Student: The target is the bacterial large ribosomal subunit protein uL29: MELKELRNMNPGELTEREAFLKKELFDLRQQGRLGQVEKPSRFKAIKKEIAQILTIVNERKKDHGQKS

The starting nanobody, numbered sequentially along its chain, is: QVQLVESGGGLVQAEGSLRLSCLVSGDTSRMHMMGWYRQAPGKQREFVARITRSGRTGYADSVRGRFTISKDNSKKTLYLQMGSLQPEDTAVYYCRLEGVESYWGQGTQVTVSS

Folding the sequences together gives this model.
Amino acid sequence: MELKELRNMNPGELTEREAFLKKELFDLRQQGRLGQVEKPSRFKAIKKEIAQILTIVNERKKDHGQKS
Amino acid sequence: QVQLVESGGGLVQAEGSLRLSCLVSGDTSRMHMMGWYRQAPGKQREFVARITRSGRTGYADSVRGRFTISKDNSKKTLYLQMGSLQPEDTAVYYCRLEGVESYWGQGTQVTVSS
């Protein structure tokens, strides 16, 4: 997903996207341990998107995005 | 293989309503989000609505309050209920299924006449 799309997501959507991507990353790591040498660009893309999500979440915490 | 088939488009009067459907077939075990996008002639494709696997929703500001996205997991079908339609809602509407990569349908035409 592109950065602009991630920035339009609400906190619940971001949380689910992050959890999904972490599971995909875990699954790809397990495939590598079983001797499957595929998709290095996929690792990089997933890690980048996770980092982007974490950045957005942290920015929103600094902006006091919590409901009171 | 994943396939997406949109239906329910057509011609409708302004202030009218329409319900779009997207039938999903194939293996969706590595997918977690579905959505609707639209493209009017001469414009870029734009986001309309999104729903996560758990049912959390997001909408473009231009359709918030007028459109409702929903899904039926037992029928593998995504819906877009469109109300209070205006001529500017005229576009080809695309269903999207999102995992690490995206899958797109062929689109269904919605035309709103004044």
């Amino acid at each position: 997903m592109e950065l602009k799309e991630l920035r339009n997501m609400n906190p619940g959507e971001l949380t689910e996207r992050e959890a999904f991507l972490k599971k995909e990353l875990f699954d790809l790591r397990q495939q590598g341990r079983l001797g499957q040498v595929e998709k290095p660009s996929r690792f990089k893309a997933i890690k980048k998107e996770i980092a982007q999500i974490l950045t957005i979440v942290n920015e929103r915490k600094k902006d006091h995005g919590q409901k009171s | 293989q994943v396939q997406l088939v949109e239906s329910g488009g057509g011609l409708v009067q302004a202030e009218g309503s329409l319900r779009l459907s997207c039938l999903v077939s194939g293996d969706t075990s590595r997918m977690h989000m579905m959505g609707w996008y639209r493209q009017a002639p001469g414009k870029q494709r734009e986001f309309v609505a999104r729903i996560t696997r758990s049912g959390r929703t997001g909408y473009a500001d231009s359709v918030r309050g007028r459109f409702t996205i929903s899904k039926d997991n037992s029928k593998k079908t995504l819906y877009l209920q469109m109300g209070s339609l205006q001529p500017e809602d005229t576009a080809v509407y695309y269903c999207r299924l999102e995992g690490v990569e995206s899958y797109w349908g062929q689109g269904t035409q919605v035309t709103v006449s004044s």

Tutor: Every structure here is predicted, and each verdict on binding is computed from those structures rather than measured.

Student: The first round changes binder Arg50 to Met and Arg96 to Ser. Is binding preserved?

Tutor: No, predicted binding is greatly reduced. In the starting design, CDR2's Arg50 rests against target Met9 and forms a salt bridge with target Glu13, while CDR3's Arg96 pairs with target Glu5. The variant has no reliable pose. Losing both charge pairs is a plausible cause, though the edits can't be judged separately. The starting design remains our template.

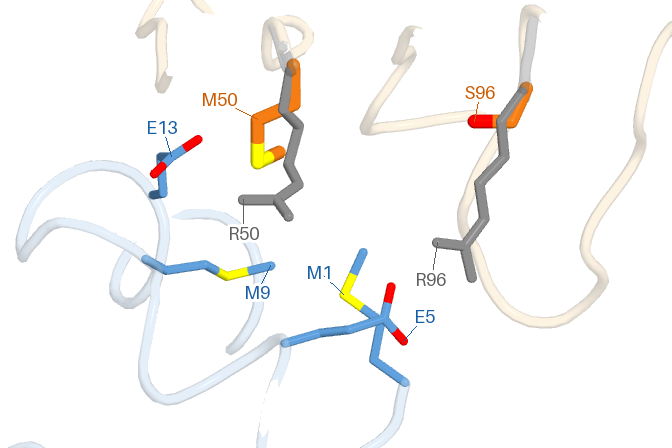
Arg50 to Met and Arg96 to Ser, overlaid on the earlier pose, with old side chains gray, new ones orange, and target Met1, Glu5, Met9 and Glu13 blue. These views use one predicted model apiece and draw its polar contacts as dashes; the discussion ignores those that don't recur across predictions.

Student: Hypothetically, would Arg30 to His, in CDR1, make binding worse or better?

Tutor: Neither, by prediction. The salt bridge to target Glu24 gives way to a hydrogen bond and packing with the same residue, which seems an even trade. The template keeps Arg30.

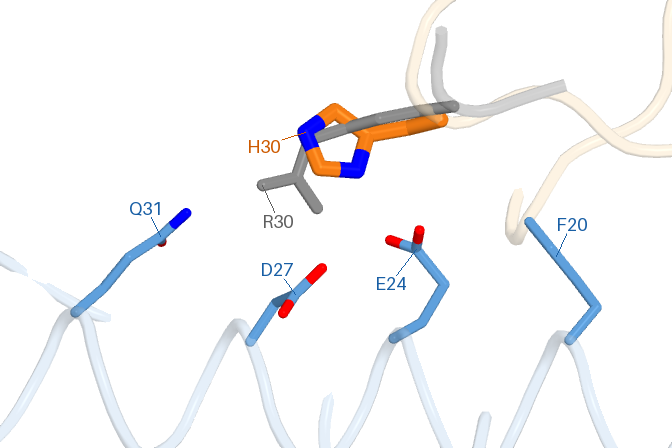
Arg30 to His, with target Phe20, Glu24, Asp27 and Gln31.

Student: How do His32 to Gln and Glu98 to Thr together affect the favourability of binding?

Tutor: It goes up in the model. In CDR1, His32 lies against target Glu16, Arg17 and Phe20. Gln keeps the packing on the last two and adds a hydrogen bond to Arg17. In CDR3, Thr98 still touches target Met1 but gives up glutamate's salt bridge to Arg17. A neutral partner may serve that arginine well enough, but neither edit can take the credit alone. Both enter the template.

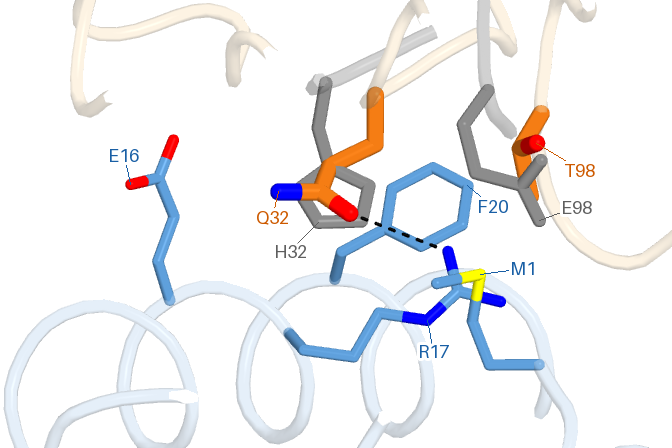
His32 to Gln and Glu98 to Thr, with target Met1, Glu16, Arg17 and Phe20.

Student: Would you rate Ser54 to Asp with Arg96 to Gln as positive, negative or null for affinity?

Tutor: Negative, the prediction says. CDR2's Ser54 hydrogen-bonds to target Glu16 through backbone and side chain, whereas Asp makes no lasting contact, perhaps because the acids repel. Gln96 only grazes target Glu5, so that salt bridge goes too. Either loss could matter, and the template is unchanged.

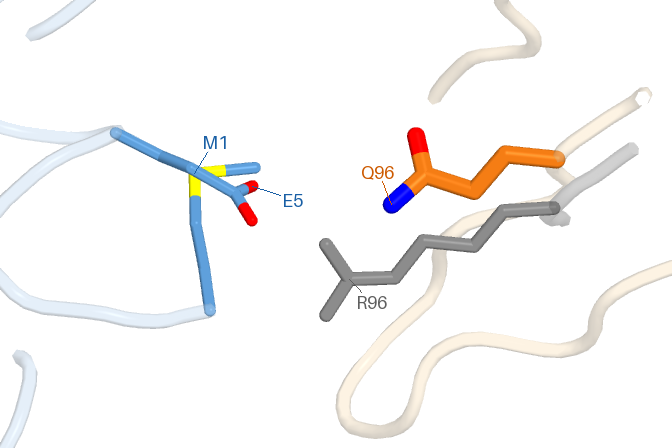
Arg96 to Gln, with target Met1 and Glu5.

Student: Would Arg50 to Ile make a stronger or weaker candidate?

Tutor: A far weaker one, as modelled. The template's Arg50 hydrogen-bonds to target Asn8, packs against Met9 and pairs with Glu13. Ile hardly reaches the target. This single edit suggests that arginine's length and charged tip matter here, so it stays.

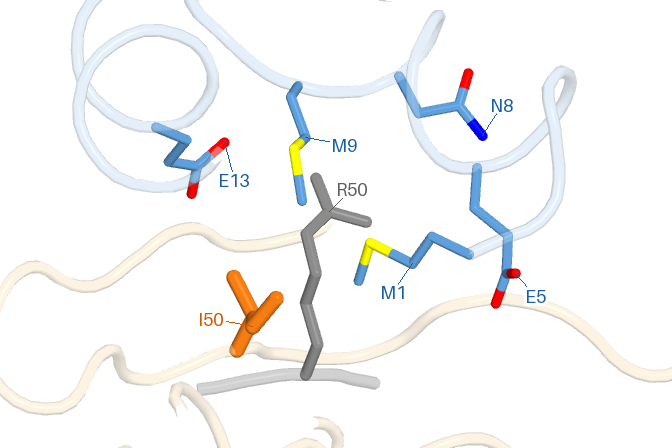
Arg50 to Ile, with target Met1, Glu5, Asn8, Met9 and Glu13.

Student: Would you expect Arg96 to Tyr to destabilise the complex?

Tutor: No, predicted stability stays about the same. Tyr replaces the salt bridge to target Glu5 with a hydrogen bond, and binder Phe47 and Arg50 gain packing on that glutamate. A positive charge therefore seems dispensable here if Glu5 still has a partner. The template retains Arg96.

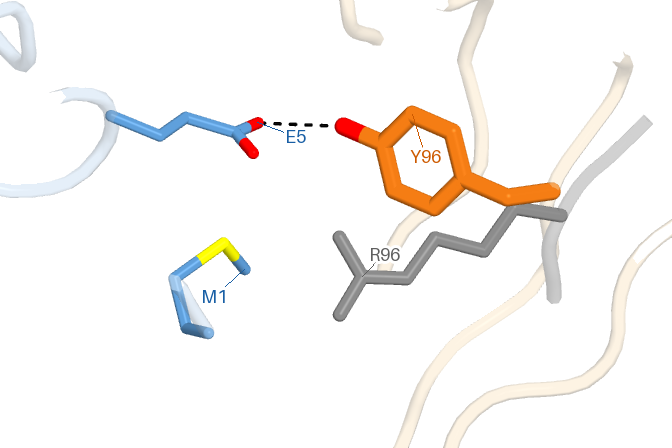
Arg96 to Tyr, with target Met1 and Glu5.

Student: Is binding preserved with Arg56 to Ile, in CDR2?

Tutor: Preserved and improved, according to the prediction. Arg56 packs against target Gly12 and Glu13 and forms a salt bridge with Glu16. Ile keeps only the Gly12 contact, but binder Thr52 regains packing on target Glu13, and Thr57 regains a backbone hydrogen bond to target Asn10. A compact hydrophobic group may fit better over glycine's exposed backbone and let the loop settle, while an exposed salt bridge can be worth little in water. Ile56 joins the template.

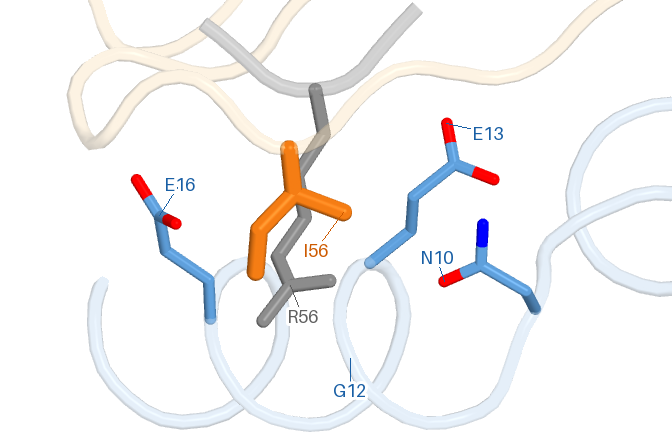
Arg56 to Ile, with target Asn10, Gly12, Glu13 and Glu16.

Student: Would Gly58 to Tyr with Gly99 to Arg make binding worse or better?

Tutor: Much worse, in the model. CDR2's position 58 only brushes the target with either residue, and CDR3's position 99 keeps its backbone hydrogen bond to target Arg17. However, binder Arg50 loses its packing on target Met9, and Thr57 its bond to target Asn10. Added bulk may shift the loops, or the new arginine may repel Arg17. Both glycines stay.

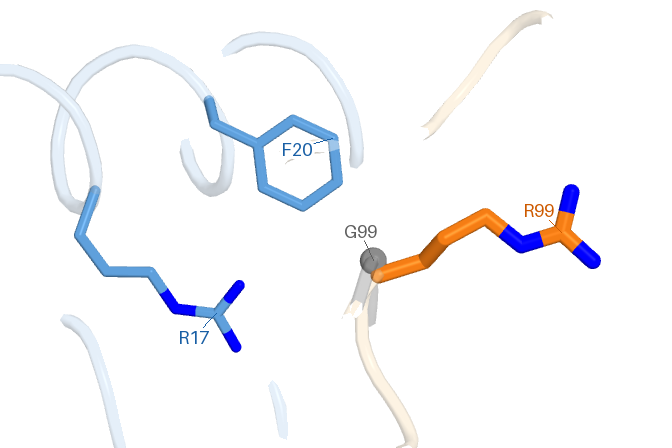
Gly99 to Arg, with target Arg17 and Phe20.

Student: What does Met33 to Val, in CDR1, do to the favourability of binding?

Tutor: The computed favourability is essentially unaffected. Met packs against target Met9, and Val against target Met1 instead. One hydrophobic contact apparently substitutes for another. Met33 remains.

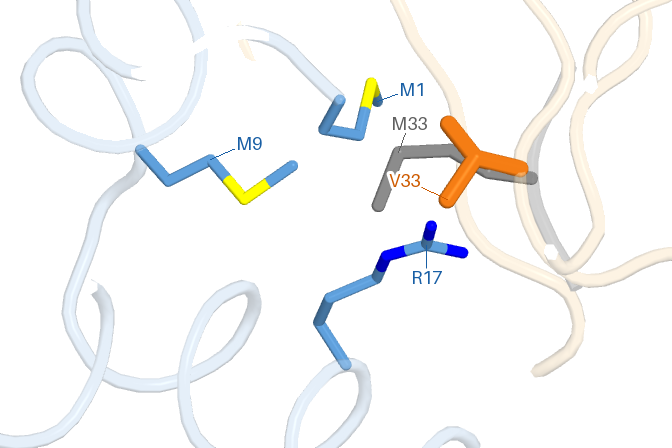
Met33 to Val, with target Met1, Met9 and Arg17.

Student: Is Ser54 to Lys positive, negative or null for affinity?

Tutor: Null, most likely, on these predictions. Lys keeps the backbone hydrogen bond to target Glu16 and replaces serine's side-chain bond with packing. No salt bridge forms despite the opposite charges. The hydroxyl appears replaceable, but the template keeps Ser54.

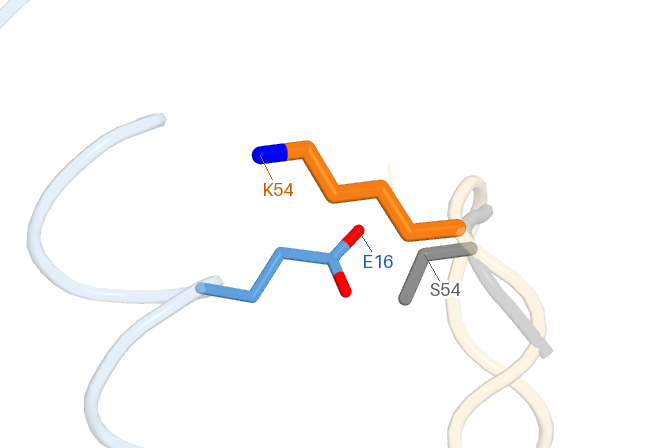
Ser54 to Lys, with target Glu16.

Student: Is the variant with Val100 to Lys a stronger or weaker candidate?

Tutor: Weaker, the model suggests. CDR3's Val100 nestles against target Phe20, Glu24 and Ile46. Lys leaves that partly hydrophobic patch and lies against target Arg42, bringing positive charges together. Lost packing and repulsion probably both contribute. Val100 stays.

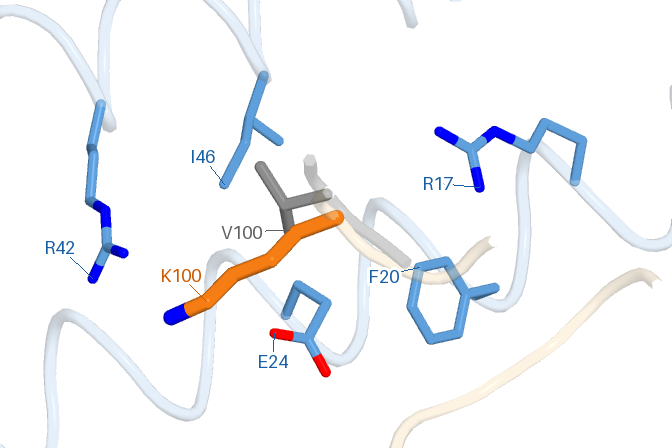
Val100 to Lys, with target Arg17, Phe20, Glu24, Arg42 and Ile46.

Student: Would Thr52 to Tyr with Thr57 to Asp, both in CDR2, destabilise the complex?

Tutor: Yes, it is predicted to be less stable. Thr52 packs on target Glu13 and Glu16 and hydrogen-bonds to Glu16. Tyr keeps the packing but bonds to Glu13 instead. Asp57 loses the backbone bond to target Asn10, and binder Met33, Arg50 and Arg53 each lose a contact. The bulky ring or the extra acid near an acidic surface could be responsible. Neither edit is kept.

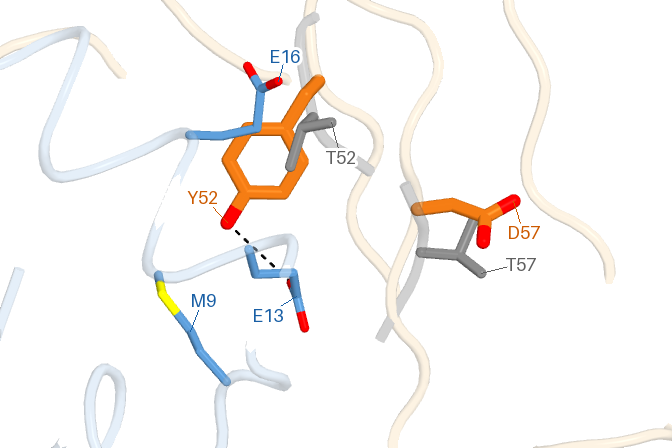
Thr52 to Tyr and Thr57 to Asp, with target Met9, Glu13 and Glu16.

Student: Does binding hold up with Thr52 to Ile and its neighbour Arg53 to Leu?

Tutor: No, modelled binding is reduced. Ile preserves the packing but has no hydroxyl for target Glu16. Leu53 loses arginine's backbone bond to that glutamate, and binder Ser54 lets go of it too. The pair seems to unravel the loop's hydrogen bonding around Glu16, so the template stands.

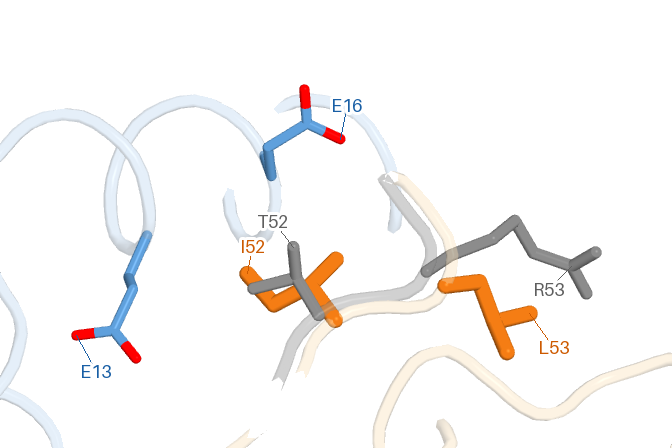
Thr52 to Ile and Arg53 to Leu, with target Glu13 and Glu16.

Student: Suppose we make Thr52 to Asn and Gly99 to Ile. Worse or better?

Tutor: Worse, by prediction. Asn still bonds to target Glu16 but stops packing on Glu13, and binder Thr57 loses its bond to target Asn10. Ile99 keeps the backbone bond to target Arg17, while binder Glu101 gains a salt bridge to target Arg42. These mixed changes don't clearly explain the decline, and neither edit carries forward.

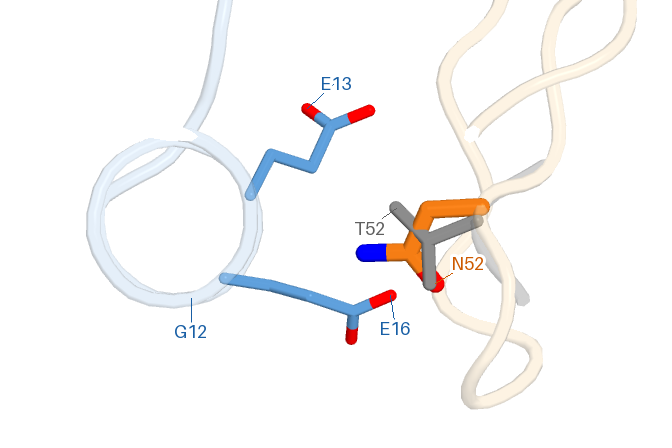
Thr52 to Asn, with target Gly12, Glu13 and Glu16.

Student: How does Arg50 to Val affect the favourability of binding?

Tutor: The predicted favourability goes down. Val only skims target Glu13, losing arginine's salt bridge there, its packing on Met9 and its bond to the Asn8 backbone. Like Ile, it is probably too short and nonpolar for the job. Arg50 stays.

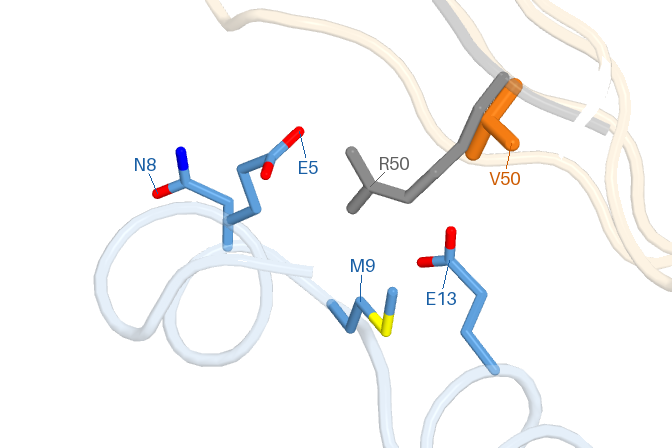
Arg50 to Val, with target Glu5, Asn8, Met9 and Glu13.

Student: How would you rate Arg53 to His for affinity: positive, negative or null?

Tutor: Most likely null, as computed. Both residues hydrogen-bond to target Glu16 through the backbone, which may explain why this swap is tolerated. The template keeps Arg53.

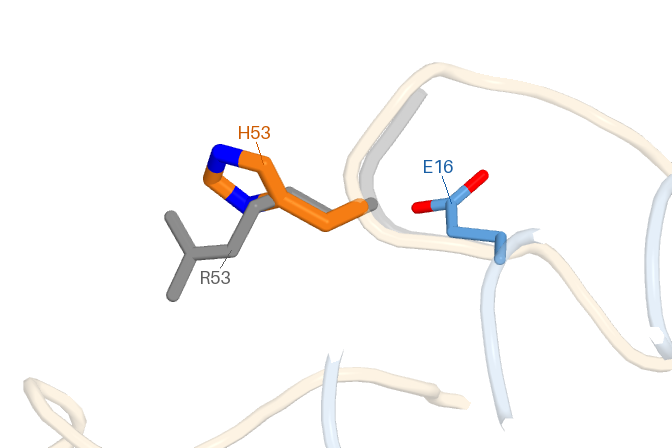
Arg53 to His, with target Glu16.

Student: Which design comes out best overall?

Tutor: The one carrying His32 to Gln, Glu98 to Thr and Arg56 to Ile. It is predicted to bind far better than the start, with moderate confidence in the modelled interface.

Its sequence is: QVQLVESGGGLVQAEGSLRLSCLVSGDTSRMQMMGWYRQAPGKQREFVARITRSGITGYADSVRGRFTISKDNSKKTLYLQMGSLQPEDTAVYYCRLTGVESYWGQGTQVTVSS

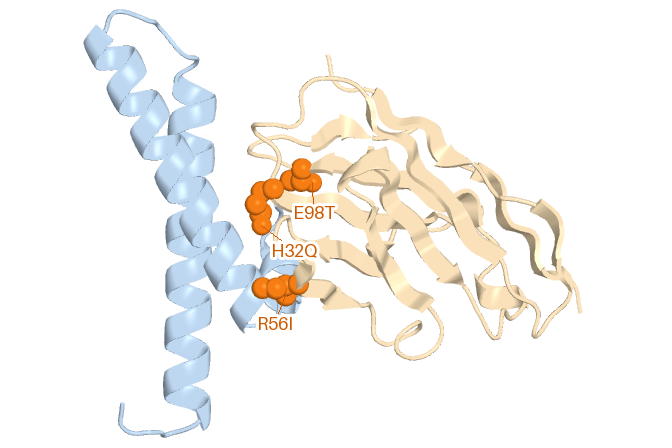
The whole final complex, with the target pale blue, the binder pale orange, and side chains that differ from the start as orange spheres.

Student: So what does this target want from a binder?

Tutor: The predictions favor a long, positive Arg50 reaching target Asn8, Met9 and Glu13, and a hydrophobic Val100 against target Phe20 and Ile46. They also favor a compact Ile56 over target Gly12, and Gln32 with Thr98, as a pair, near target Arg17 and Met1. Target Glu16 is best met by hydrogen bonds from binder positions 52 to 54, with Thr at 52.

There is some freedom elsewhere on the binder: Arg or Tyr at 96 for target Glu5, Arg or His at 30 for target Glu24, and Met or Val at 33 for the target's methionines.

The predictions argue against short hydrophobic residues at binder position 50 and lysine at 100, beside target Arg42. More tentatively, since these edits only come in pairs, they discourage acids at 54 or 57, replacing Thr52, and bulk in place of Gly58 or Gly99.